A nanobody and its variants against an acyl-CoA thioesterase

The starting design was a nanobody that sat against loops and strands of an acyl-CoA thioesterase from Pseudomonadota, chiefly through its third binding loop, CDR3.

Target sequence: MKTHIHRLHVEWGDADPARIVFYPRYFAWFDAGTRHLWESVGIDMRTIFDQHGVVGIPIAEANAKFLSPSKFGDVIEIHSSIPEWGEKHFLVTHKVFNAGVQAVEGYERRVWAAERPDKPGRLKALPVPDEIRKLFE

Starting nanobody: EVQLVESGGGLVQAGGSLRLFCAASGFTVSDSYMAWLRQAPGKRREWVALIMRNGRPLYAKSVKDRFTISRDNAKNTVSLQMNSLKPEDTAIYFCAKDDDDDFGDYDSWGQGTQVTVSS

A model of the two together, with the target as the first chain:
């Protein structure tokens, strides 16, 4: 199972009035972690979806458990991996570490999706290609 | 009750052609998203082709330009024309009624038909 570690500094603008990370920031960091994980296995995120006739990997479900806070000036690590593959979807898990302590855990359920030609602006989930799935094995 | 029955499988030499059929009952194929999937020995089931309710097809990259999905609304059937067959196309081929929900799973499956492509 492939794992990618995305390291970042908590910036002044990431904190809320309580001087801890404003919780929606973690979801933005999960999304970036997923992108870095995919790029780490050799996928070119600028071209891969067009090559397969899909629009991308939108989220069907996202969740987080906040175990301890992080603050401005902390260096955190987002550990991302894909432990589960369905036919049309996959589960990305994220663990956030601060000074070796797991501060947050969460997941994104993402789908392999194309535009619906019969309903403009809507998407249809399609099976994930084997050649994509195999990159993460 | 919804039923899907595949036929037309068999043994064919590499470079040959086969046409698969899926007879549907209990629903109207033109009101649904219909798909062909396949499963090779020891491998996951993979998507091959989809025909939308408006008749527009979508294909997996591995079969694009070789396979053609179509339907016959009067006979309530879906077919898959397979040309330029390769040994890696050897699999059990399934017809499936796809879900109407954007992110839903397949509703119904046939029992499958075996396609074997010899080198």
């Amino acid at each position: 199972m492939k794992t990618h570690i995305h390291r970042l500094h908590v910036e002044w603008g990431d904190a809320d009035p309580a001087r801890i990370v404003f919780y929606p920031r973690y979801f933005a960091w999960f999304d970036a972690g997923t992108r870095h994980l995919w790029e780490s296995v050799g996928i070119d995120m600028r071209t891969i979806f067009d090559q397969h006739g899909v629009v991308g990997i939108p989220i069907a479900e996202a969740n987080a458990k906040f175990l301890s806070p992080s603050k401005f000036g902390d260096v955190i690590e987002i550990h991302s991996s894909i432990p589960e593959w369905g036919e049309k979807h996959f589960l990305v898990t994220h663990k956030v570490f601060n000074a070796g302590v797991q501060a947050v855990e969460g997941y994104e359920r993402r789908v392999w999706a194309a535009e619906r030609p019969d309903k403009p602006g809507r998407l249809k989930a399609l099976p994930v290609p084997d050649e994509i799935r195999k990159l993460f094995e | 009750e919804v039923q899907l029955v595949e036929s037309g499988g068999g043994l064919v030499q590499a470079g040959g052609s086969l046409r698969l059929f899926c007879a549907a009952s209990g629903f109207t194929v033109s009101d649904s998203y219909m798909a062909w999937l396949r499963q090779a020995p020891g491998k996951r089931r993979e998507w091959v082709a989809l025909i939308m309710r408006n008749g527009r097809p979508l294909y997996a990259k591995s079969v694009k330009d070789r396979f053609t999905i179509s339907r016959d609304n009067a006979k309530n059937t879906v077919s898959l024309q397979m040309n330029s067959l390769k040994p890696e196309d050897t699999a059990i081929y399934f017809c499936a009624k796809d879900d109407d929900d954007d992110f839903g799973d397949y509703d119904s499956w046939g029992q499958g038909t075996q396609v074997t492509v010899s080198s």

Numbering is sequential along each chain, following no antibody scheme. In CDR3, D98 formed salt bridges with target K88 and K124, D102 paired with target R116 and R122, and F103 lay against target A60, V111 and L123. CDR2 met the target loop around P117 and D118, while framework R45 paired with target E87. All structures and outcomes here were computed, and none was tested by experiment.

With D to Y at position 98 and D to W at position 100 in place, predicted binding fell. Binder D100 had only grazed target R116, whereas D98 had bridged two lysines, a charge pairing that tyrosine cannot supply. The variant could not be placed reliably, and the start remained the working design.

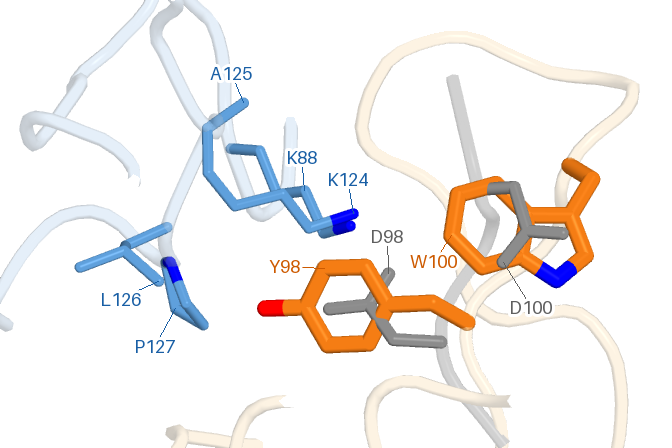
D to Y at 98 and D to W at 100, overlaid on the earlier pose near target K88 and K124, with old side chains gray, new ones orange and target residues blue. These views use one predicted model apiece and draw its polar contacts as dashes; the text follows the consensus of the predictions, so the two can differ.

Once D to W at position 98 and F to E at position 103 were introduced, the nanobody became a weaker predicted binder. Its placement was uncertain. The pair removed a charge from beside the lysines and added one at a nonpolar patch, and either could have hurt.

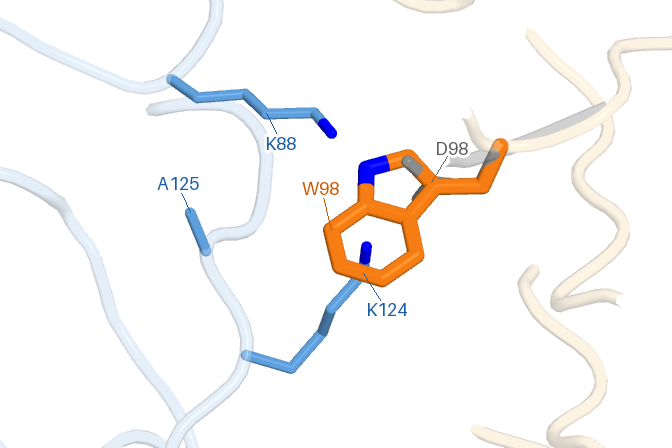
D to W at 98, overlaid on the earlier pose near target K88, K124 and A125.

The variant with M to V at position 52 and D to S at position 99, modelled with the target, was seemingly a far stronger binder. The shorter valine touched target D118 as well as P117, and serine kept the backbone hydrogen bond to target K124. Binder Y33 lost a hydrogen bond to target D118. These contacts did not explain so large a gain, but both mutations entered the working design.

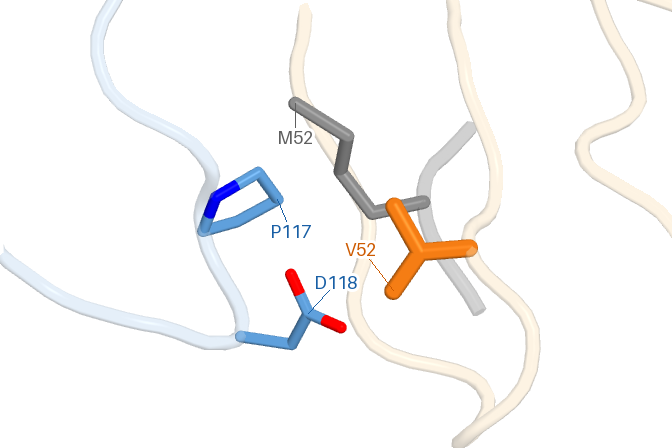
M to V at 52, beside target P117 and D118.

When L to W at position 50 and D to Y at position 98 were applied, binding was expected to weaken greatly. No dependable arrangement emerged. A bulky ring replaced a leucine that had just brushed target K124, and the acid serving target K88 and K124 was again removed.

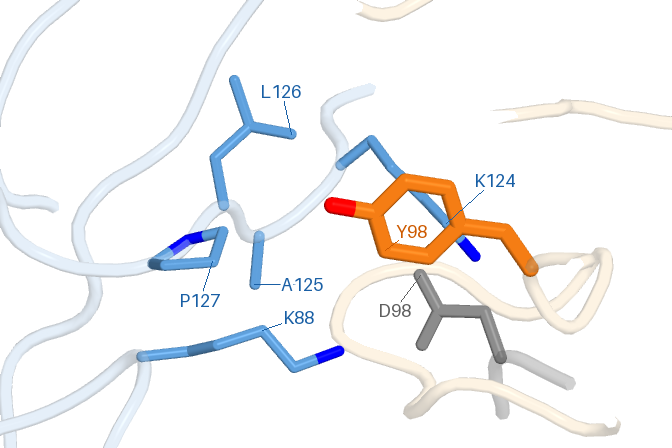
D to Y at 98, near target K88 and K124.

With L to R at position 50 and D to S at position 102 in place, predicted binding fell sharply. The complex was poorly defined. Serine could not replace the salt bridges to target R116 and R122, and the new arginine may have been repelled by target K124.

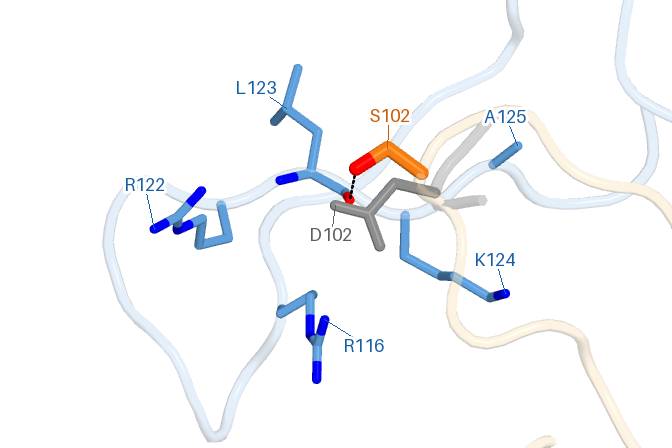
D to S at 102, near target R116, R122 and L123.

Once F to Y at position 103 and D to T at position 105 were introduced, predicted binding was neither tighter nor weaker. Tyrosine kept the ring's contacts, reached target P58 and gained a backbone hydrogen bond to target H89. Position 105 stayed peripheral, while binder D98 lost its bridge to target K124. Gains and losses may have cancelled, and neither mutation was kept.

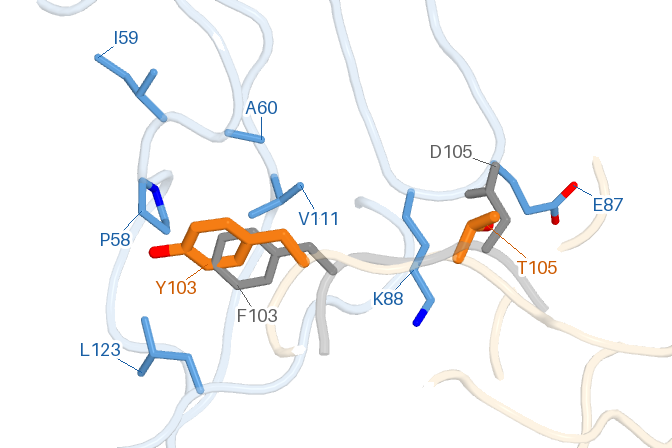
F to Y at 103 and D to T at 105, with target P58, A60, E87 and K88.

The variant with L to W at position 50 and R to W at position 56 appeared far weaker in the modelled complex. Binder W50 gained contact with target P117, K124 and L126. W56 still touched target P117 but lost arginine's hydrogen bond to that residue's backbone and its contact with target D118. More nonpolar contact evidently did not guarantee a better fit.

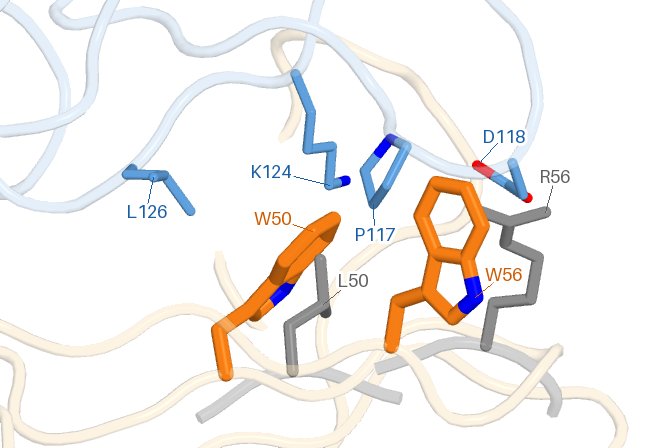
L to W at 50 and R to W at 56, with target P117, D118, K124 and L126.

When V to R at position 52 and D to E at position 101 were applied, binding was expected to strengthen. Arginine rested against target P117, and E101 made a backbone hydrogen bond to target K124, which D101 had only skimmed in the working design. Elsewhere, binder Y33, L37 and R44 gained contacts with target L126, E87 and W85, respectively, although hydrogen bonds to target R116 and P117 were lost. Both mutations were carried forward.

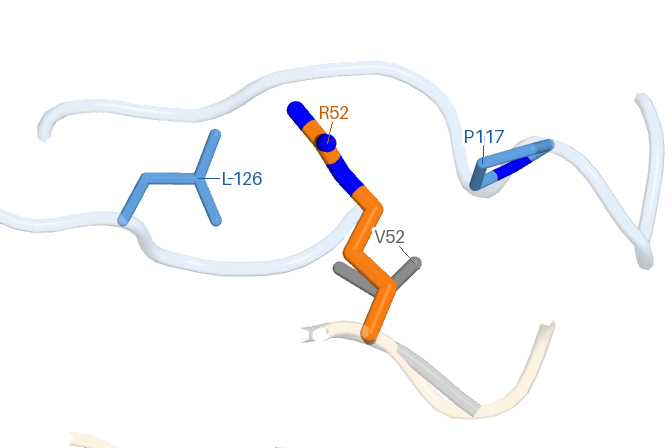
V to R at 52, near target P117 and L126, with the old binder overlaid on the new pose.

With E to D at position 101 and F to Y at position 103 in place, predicted binding stayed level. Both positions kept their contacts, as suited such conservative changes, and binder D100 gained a backbone hydrogen bond to target R116. The working design was unchanged.

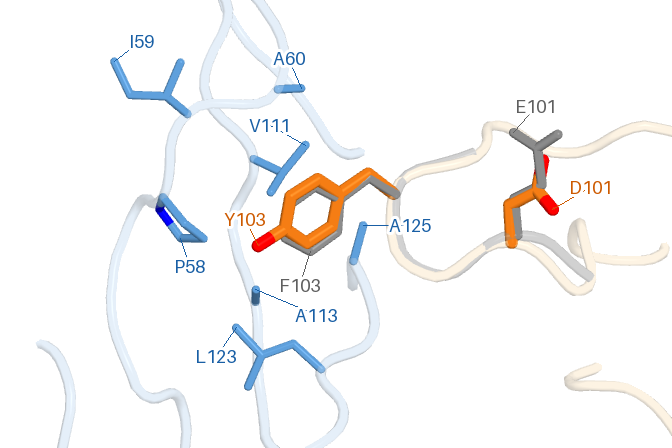
E to D at 101 and F to Y at 103, with target P58, A60, V111 and L123.

Once R to M at position 52 and F to Y at position 103 were introduced, the nanobody became a much weaker predicted binder. Methionine touched target P117 and D118, and tyrosine held the nonpolar patch, but binder Y33 and L37 lost target L126 and E87. Since tyrosine had been tolerated before, methionine was the likelier cause.

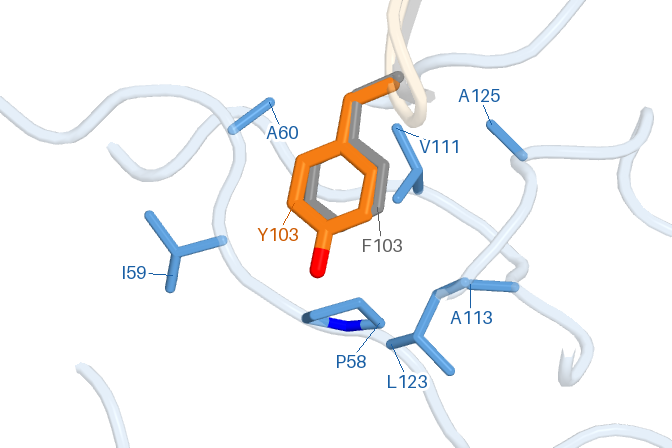
F to Y at 103, among target P58, A60, V111 and L123.

The variant with R to M at position 52 and E to D at position 101 was modelled as a far weaker binder. Aspartate kept the backbone hydrogen bond to target K124, but the same contacts of binder Y33 and L37 disappeared. The repeated loss suggested that R52 helped set how the wider interface sat.

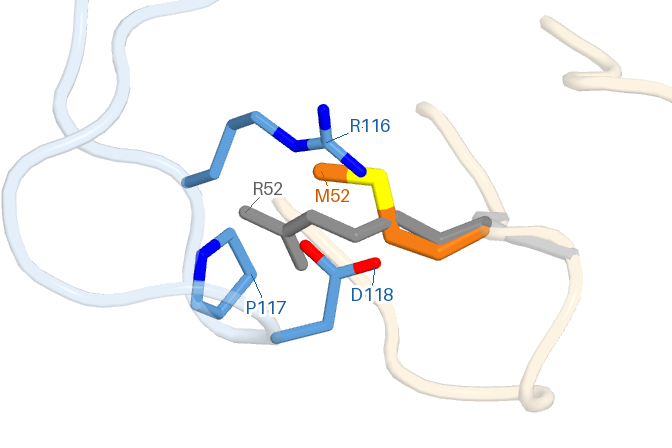
R to M at 52, near target R116, P117 and D118, with the old binder overlaid on the new pose.

When D to V at position 102 and F to L at position 103 were applied, binding was expected to weaken severely. No reliable placement was found. Valine lacked the charge to pair with target R116 and R122, and leucine may have covered the nonpolar patch less well than a ring.

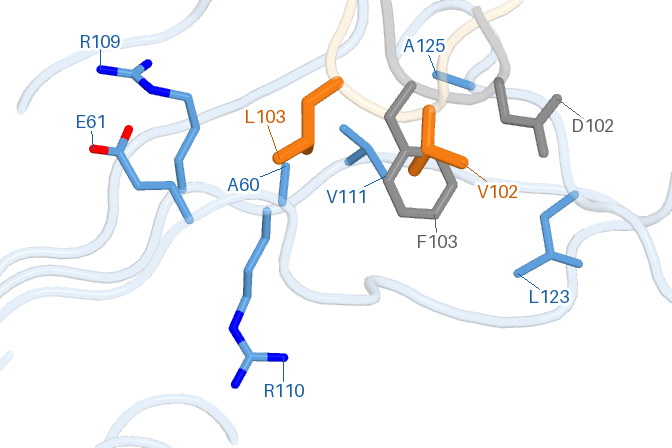
D to V at 102 and F to L at 103, overlaid on the earlier pose near target A60, V111 and L123.

With S to Y at position 32 and F to Y at position 103 in place, predicted binding rose. Position 32, in CDR1, made no consistent target contact before or after. Y103 kept the ring's contacts, and binder D100 gained a backbone hydrogen bond to target R116. That bond had appeared earlier without benefit, so the contacts left the gain unexplained. Both mutations joined the working design.

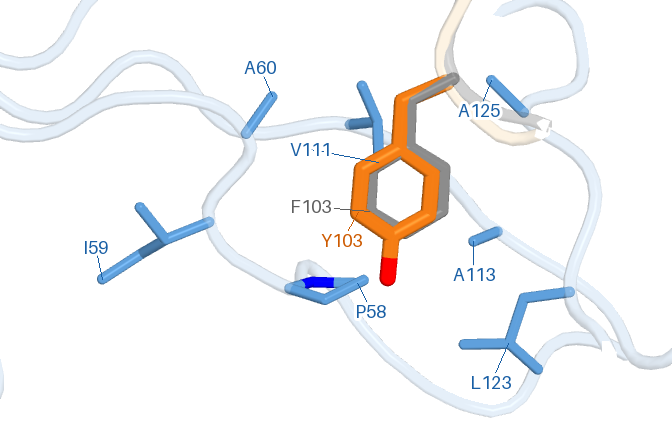
F to Y at 103, beside target P58, A60, V111 and L123.

Once Y to Q at position 33 and N to W at position 54 were introduced, predicted binding became much weaker. Glutamine kept tyrosine's contact with target K124 but lost L126. Tryptophan reached target D118, where asparagine had merely brushed P117, yet binder R52 left P117. Either the lost ring or the added bulk could have unsettled the fit.

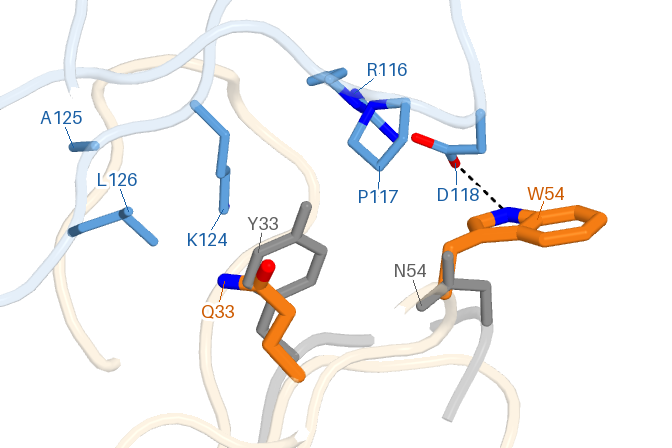
Y to Q at 33 and N to W at 54, with target P117, D118, K124 and L126.

The variant with N to Y at position 54 and D to E at position 98 seemed far weaker when modelled. It had no well-defined placement. Glutamate preserved the charge but may have been too long to bridge target K88 and K124, or a large ring near target P117 may again have been unwelcome.

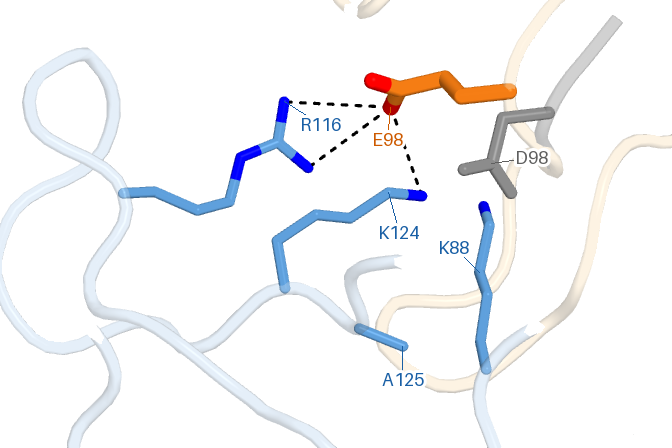
D to E at 98, near target K88 and K124.

The best design overall carried Y32, R52, S99, E101 and Y103, and was predicted to bind far better than the start.

Final nanobody: EVQLVESGGGLVQAGGSLRLFCAASGFTVSDYYMAWLRQAPGKRREWVALIRRNGRPLYAKSVKDRFTISRDNAKNTVSLQMNSLKPEDTAIYFCAKDSDEDYGDYDSWGQGTQVTVSS

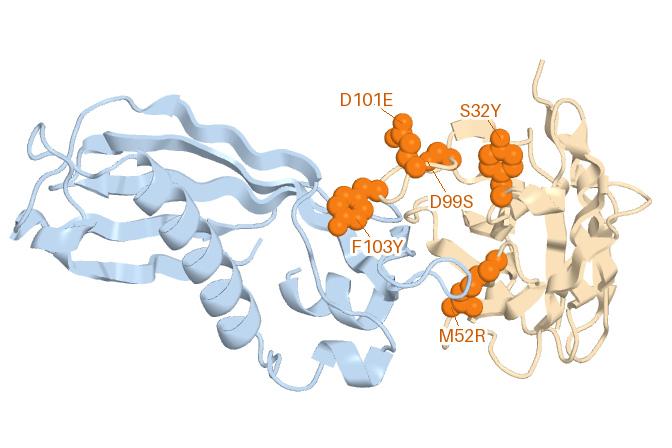
The final complex, with the target pale blue, the binder pale orange and side chains that differ from the start as orange spheres.

Against this target, the predictions favored a CDR3 that set short acids beside an aromatic ring: D98 for target K88 and K124, D102 for target R116 and R122, and tyrosine or phenylalanine at 103 for target P58, A60, V111 and L123. Around that core, they favored R52 against target P117 and Y33 against target K124 and L126, with framework R45 pairing with target E87. Either acid appeared acceptable at binder position 101, while S99 and Y32 were supported only as members of pairs. The changes to avoid, all inferred from paired mutations, were replacing D98, D102 or Y33, removing the ring at 103, restoring methionine at 52, and placing large rings at 50, 54 or 56.